Q: What are the two sequences?

A: The target is a fibronectin type-III domain-containing protein from cartilaginous fish, possibly just one domain of it: HCYLTRLLFLHPEPPDTPTNVQLSVTSSTSLTVTFEEPLCVNSAIVTRYKVEWSCHKDFTPLCGVIIMHNLSTLNCPITGLLTGKEYYIRVSAANMKGWGAPQASTPPFAAPSSE

The starting binder is an antibody Fv: VH: EVKLHQSGAELVNPGASVKISCKAPGYGFADDLMEWVKQRPGHGLEWIGEIDPEYGLTNYNEKFKDKATFTADTSSNTAYMQLSSLTSDDSAVYYCAKEEFRYWGQGTTVTVSS VL: DIELTQSPSSMYASLGERVTITCKASQDIDNYLNWFQQKPGKSPKTLIYHTDKLADGVPSRFSGSGSGQDYSLIISSLEFEDMGIYYCLQYFSRLKTFGGGTKLELK

Backbone model:
Amino acid sequence: HCYLTRLLFLHPEPPDTPTNVQLSVTSSTSLTVTFEEPLCVNSAIVTRYKVEWSCHKDFTPLCGVIIMHNLSTLNCPITGLLTGKEYYIRVSAANMKGWGAPQASTPPFAAPSSE
Amino acid sequence: EVKLHQSGAELVNPGASVKISCKAPGYGFADDLMEWVKQRPGHGLEWIGEIDPEYGLTNYNEKFKDKATFTADTSSNTAYMQLSSLTSDDSAVYYCAKEEFRYWGQGTTVTVSS
Amino acid sequence: DIELTQSPSSMYASLGERVTITCKASQDIDNYLNWFQQKPGKSPKTLIYHTDKLADGVPSRFSGSGSGQDYSLIISSLEFEDMGIYYCLQYFSRLKTFGGGTKLELK
């Protein structure tokens, strides 16, 4: 899976994108993103995940951020959102070398609703 | 392992402002949120808000949004909280914290005199 | 706001006793809960993160459990240095809140 990691022993780089990033509506004011660990951690363990959301598909500006340090639960509730407003979500993983590239959610956006 | 060092105690007049600093280790400062917490004598802990030092993105407890202002300087690995229009209710120990409150600063005592 | 109600607000216990402190949330917080110990004149010290994960350097006599709205901190055999005030925190919501604290005193 991790060709560069196997070839470049002790040459850590930031992790690959998180995988299976799924976005769901969980209340009229909340969304939840679930995800799985990166395919390749690039010779350093993943220490944290970042969940970012924005009302704009280019994530400029961001509306908010959550940084998760518990790696046993890859489920992130995003609370305090405006009902009916569309939010784009992306997730990144970090190791000792810093943050890797973000992975956008599937679906790419959602709006909190009572349904 | 994160060690957070806060600025020293402050004795200030009512109506003044004070700026508290919190210095973190250089590695990873910009890659994590800084949390701010208030503790009044005989009262519990109260979350003030947080800042993402990379983007300056803030999230304030509504109770404190007109009281506290967060900034961060990634070049010095230091976060700041400014408290404005001080009253006796602002006399407290203020803490910074990182990594989902896993690491705490030593606290900064602010005393607002009469 | 998510309210955290700690019980008891204070208690006396004997050395070697098993101590249980509870934290009840006003809604399901999905295990997003930490426990802290604070001794007089000191900053809070993290004991347990994310319901049941023991923080580095914390003695194994401390443990946490719970789910949904109901969480507990357990000290299996009380030692003298365990006196202090214990707080819970939820970070499920973007508006973080602390419990009111539990003062633990030697009987």

Q: Where is the site?

A: It spans target strand residues, including R48, W53, V65, I67, M68, P77 and T79, and loop residues such as L62, H69, N70 and W99. Target residues have no prefix, while H: and L: mark the antibody's heavy and light chains, each numbered sequentially. Every structure and binding verdict here is computed, not measured. Each mutant is compared with the baseline, the best design so far.

Q: Would I regret ordering H:D31V with H:L33M?

A: Probably; predicted binding gets far worse. In CDR-H1, H:D31 forms a salt bridge with R48 and hydrogen-bonds to W99, while H:L33 rests against I67. Valine cannot make those polar bonds, but the mutant has no reliable modelled placement, and neither mutation can be blamed alone.

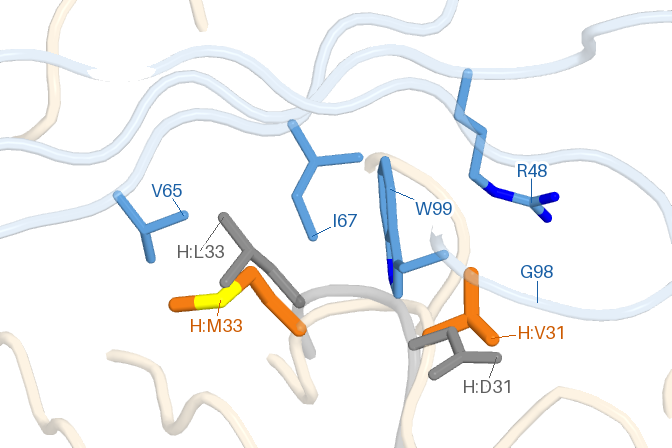
H:D31V and H:L33M near R48, I67 and W99, with old side chains gray, new ones orange and target residues blue. Dashes in these pictures mark polar contacts in a single prediction; the description keeps to bonds found in a majority of the models.

Q: Rank L:S93Q against the baseline: which binds more strongly?

A: The baseline, by a wide predicted margin. This CDR-L3 serine only grazes T79, yet with glutamine the complex cannot be modelled with confidence. The longer side chain may crowd the loop, though so faint a contact explains little.

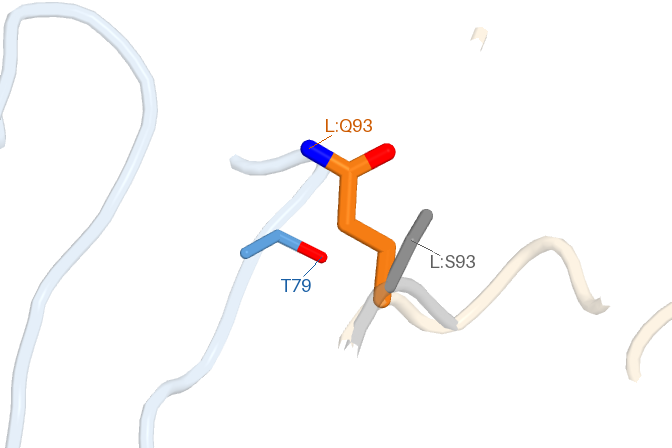
L:S93Q beside T79.

Q: Does binding get better or worse with H:D32S?

A: Much worse, most likely. H:D32 in CDR-H1 hydrogen-bonds to H69, and the serine mutant finds no dependable binding position. Being shorter and uncharged, serine may be a poor substitute for that carboxylate.

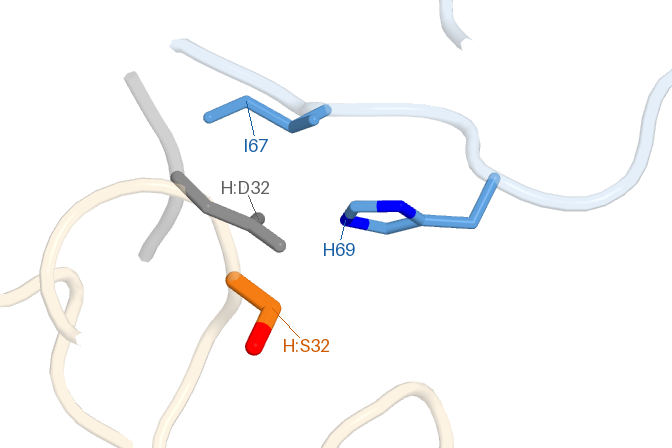
H:D32S near I67 and H69.

Q: Is H:F101I an order I'd regret?

A: No, it improves predicted binding and becomes the baseline. Neither residue at this CDR-H3 position keeps in contact with the target, and H:D31 loses its packing against W99. The contacts don't explain the gain; an indirect effect on loop shape is possible.

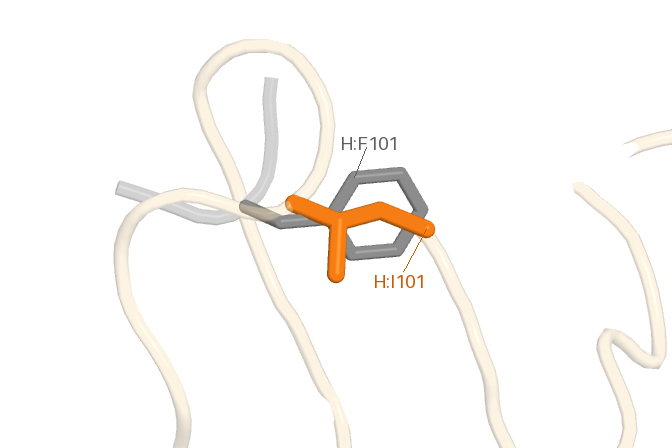
H:F101I, with no target residue close enough to show.

Q: Which ranks higher, L:Y32L or the baseline?

A: The baseline is predicted to bind more strongly. The CDR-L1 tyrosine lies against P77 and hydrogen-bonds to the N75 backbone. Leucine keeps only the P77 contact, and although H:D31 settles against W99 again, that apparently doesn't compensate.

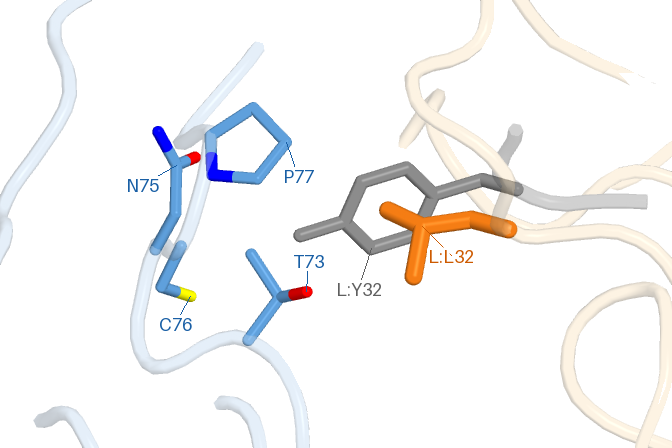
L:Y32L near N75 and P77.

Q: And is binding better or worse with L:Y32W?

A: Better, most likely, so it is carried forward. Tryptophan also gives up the N75 bond, but its larger ring system covers M68 and C76 as well as P77. That suggests broad nonpolar coverage can outweigh the hydrogen bond here.

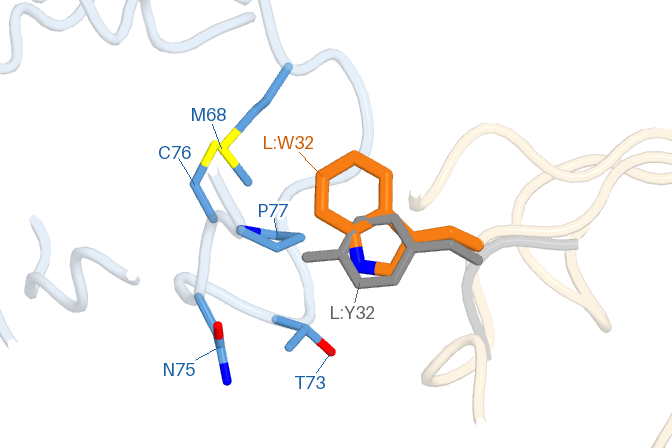
L:Y32W with M68, N75, C76 and P77.

Q: Would I be sorry to have ordered H:D32E?

A: Not really; predicted binding is about unchanged, and the baseline stays. Glutamate keeps the H69 hydrogen bond and adds a salt bridge to R48, while H:E100 trades packing against H69 for a hydrogen bond to it. Either acid seems to serve, with no net reward for the extra bridge.

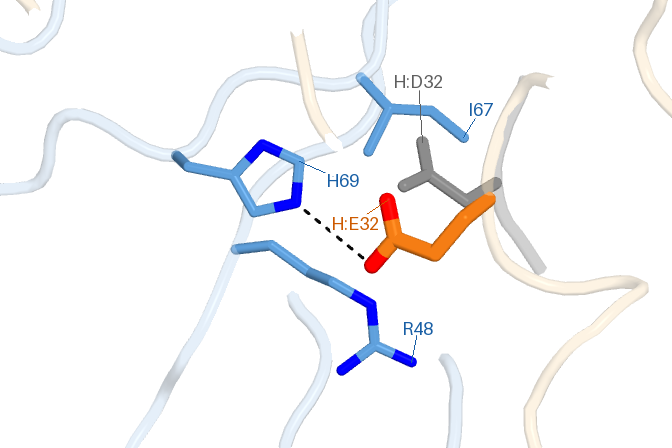
H:D32E near R48, I67 and H69.

Q: How does L:F92L rank against the baseline?

A: The baseline is predicted to be far stronger. Both phenylalanine and leucine at this CDR-L3 position touch P77, and H:D31 regains its packing with W99, so the contacts don't account for the drop. Aromatic rings often stack well against proline, which may be what leucine lacks.

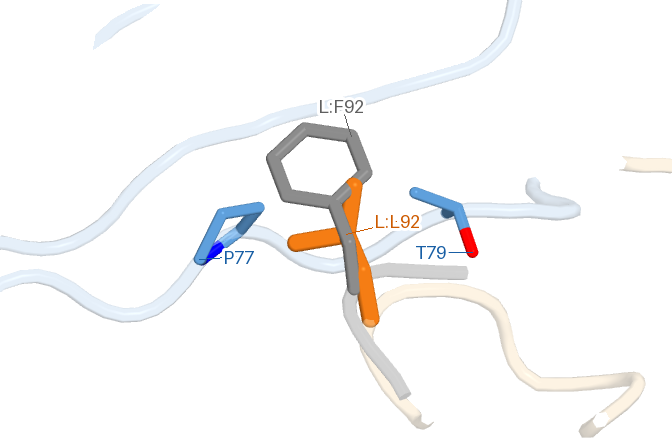
L:F92L near P77 and T79.

Q: With H:Y55H and H:L57S together, is binding stronger or weaker?

A: Most likely weaker, according to the predictions. In CDR-H2, histidine keeps the tyrosine's contact with L62, but serine loses the leucine's hold on C63, G64 and V65. H:D31 again gains packing with W99. Uncovering that strand is a plausible cause, though the two mutations aren't tested separately.

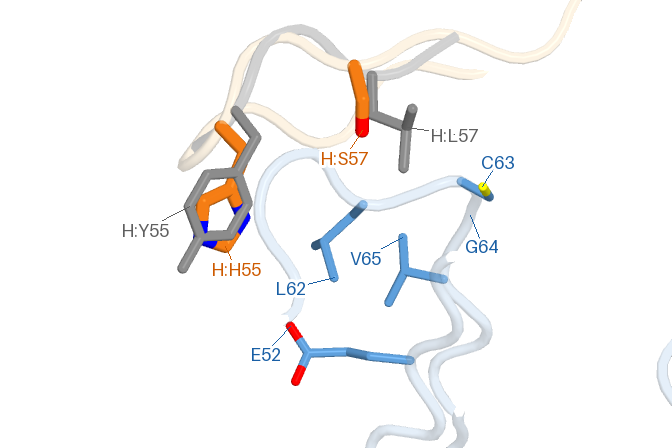
H:Y55H and H:L57S near L62, C63, G64 and V65.

Q: Would I regret H:D52L with H:Y55I?

A: No, the pair improves predicted binding, and both join the baseline. Their own contacts are lighter: H:D52 sits against V65 and H:Y55 against L62, whereas the new leucine only brushes V65 and I67, and the isoleucine L62. H:L57 also loses C63. However, H:D31 gains hydrogen bonds from its backbone to R48 and W99, plus another to W99. The pair may let CDR-H1 seat better, but neither mutation earns the credit alone.

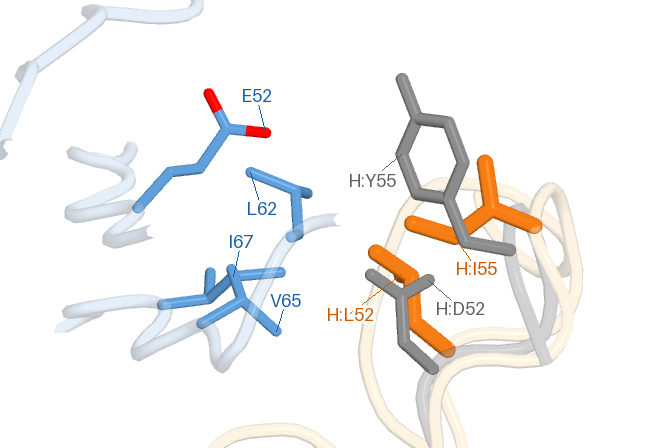
H:D52L and H:Y55I near the target's E52, L62, V65 and I67.

Q: Between L:D30N and the baseline, which binds more strongly?

A: Neither; they look equivalent in the predictions, so the aspartate stays. Both residues merely skim N75 from CDR-L1, suggesting the charge matters little. L:F92 loses its contact with T79 at no evident cost.

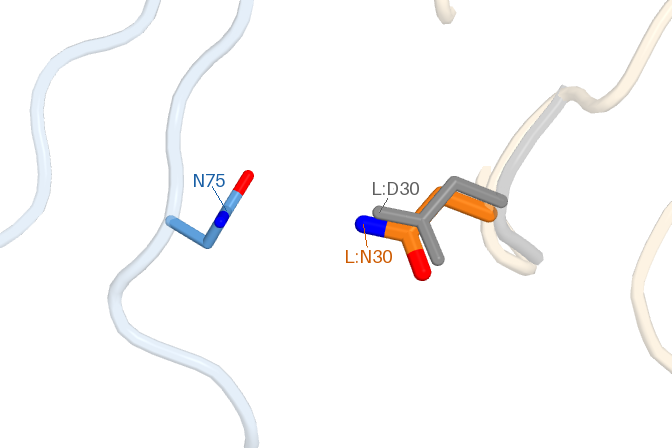
L:D30N beside N75.

Q: Better or worse with H:D32A and L:S93T together?

A: Far worse, most likely, and no trustworthy complex emerges. In this baseline, H:D32 pairs with R48, leans on I67 and hydrogen-bonds to H69, while L:S93 just reaches T79. Alanine removes the carboxylate, but both positions have already proved sensitive alone, so either mutation could be responsible.

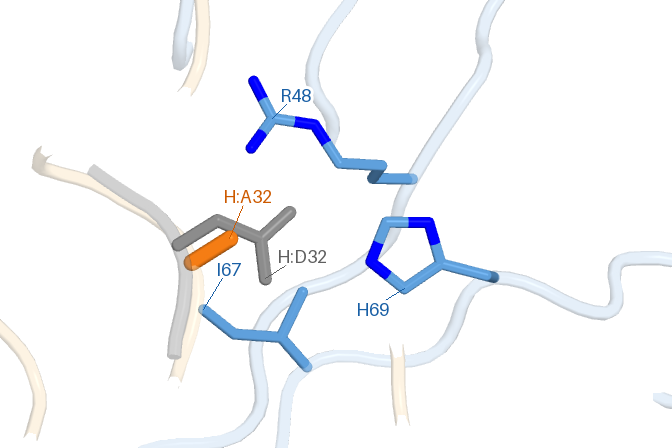
H:D32A, laid onto the earlier design's pose, near R48, I67 and H69.

Q: Is H:R102T something I'd regret ordering?

A: Not really; computed binding stays about level, and the baseline is kept. The CDR-H3 arginine has only a glancing contact with H69, and threonine has no lasting one. L:W32 slips off C76 with little apparent effect.

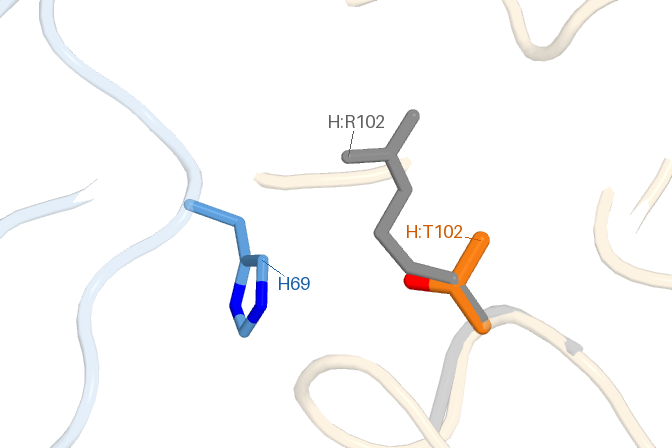
H:R102T near H69.

Q: Rank L:W32G against the baseline.

A: The baseline is expected to bind more strongly. Glycine has no side chain to cover M68, C76 and P77. H:E100 also loses M68, though it gains a hydrogen bond to H69. This fits the idea that the patch rewards a large ring.

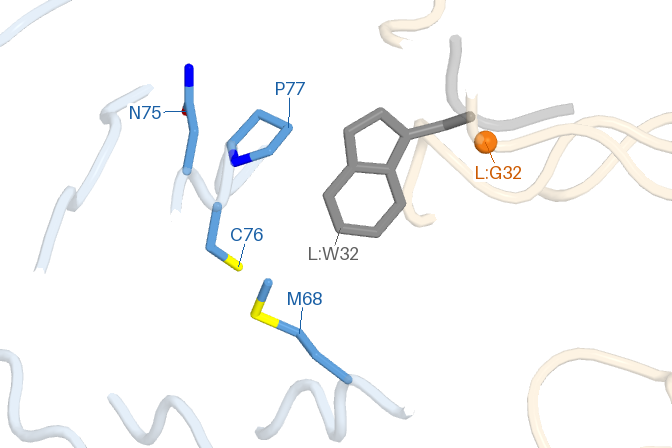
L:W32G near M68, C76 and P77.

Q: Is binding predicted to improve or decline with H:R102K?

A: Most likely neither, so the arginine remains. Lysine keeps the positive charge but loses the faint H69 contact. With threonine also tolerated, this side chain seems to contribute little.

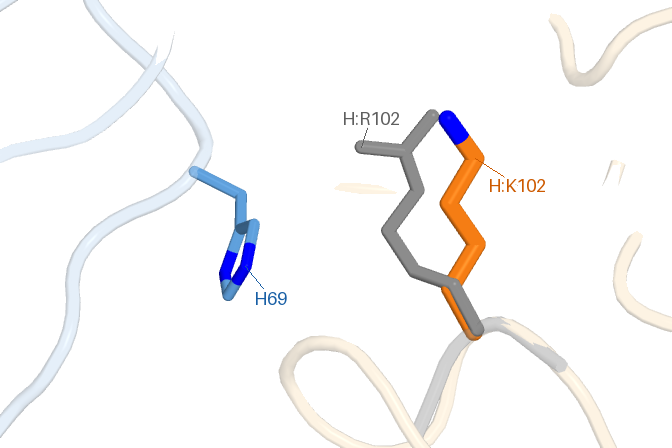
H:R102K near H69.

Q: Would ordering H:E100Y be a cause for regret?

A: Probably; predicted binding gets worse, and the baseline stands. The CDR-H3 glutamate nestles against M68 and H69 and hydrogen-bonds to the H69 backbone. Tyrosine instead lies against I67 and bonds to its backbone, apparently a poorer exchange.

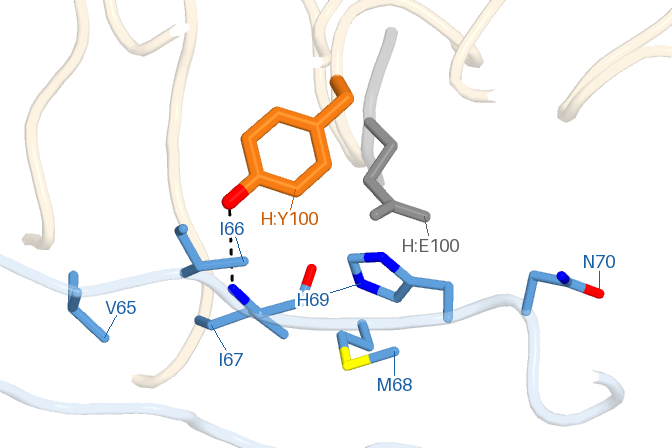
H:E100Y near I67, M68 and H69.

Q: Which design is best overall?

A: The one carrying H:D52L, H:Y55I, H:F101I and L:Y32W. It is predicted to bind far better than the start, with a confidently modelled interface: VH: EVKLHQSGAELVNPGASVKISCKAPGYGFADDLMEWVKQRPGHGLEWIGEILPEIGLTNYNEKFKDKATFTADTSSNTAYMQLSSLTSDDSAVYYCAKEEIRYWGQGTTVTVSS VL: DIELTQSPSSMYASLGERVTITCKASQDIDNWLNWFQQKPGKSPKTLIYHTDKLADGVPSRFSGSGSGQDYSLIISSLEFEDMGIYYCLQYFSRLKTFGGGTKLELK

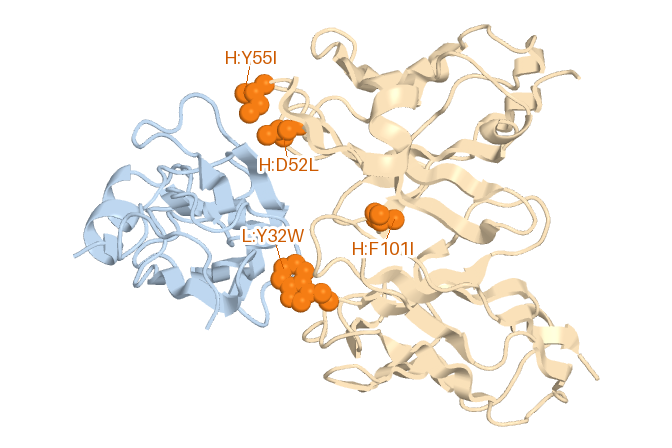
The final complex, with the target pale blue, the binder pale orange and side chains that differ from the start as orange spheres.

Q: What does this target want from a binder?

A: The predictions favor acidic side chains facing R48, W99 and H69: aspartate at H:31, either acid at H:32, and glutamate at H:100. They favor aromatic rings around P77, with tryptophan at L:32 and phenylalanine at L:92. Leucines at H:33 and H:57 cover the nonpolar stretch from L62 to I67, though they, like H:D31, are changed only in pairs. H:E99, L:H50 and L:R94 complete the interface at H69, N70, and W53 with T79, but go untested.

Away from the main contacts, the predictions prefer isoleucine at H:101 and the H:L52 and H:I55 pair, while L:30 and H:102 tolerate the substitutions tried. They argue against removing the acid at H:32, shrinking either light-chain ring, or placing tyrosine at H:100 or glutamine at L:93.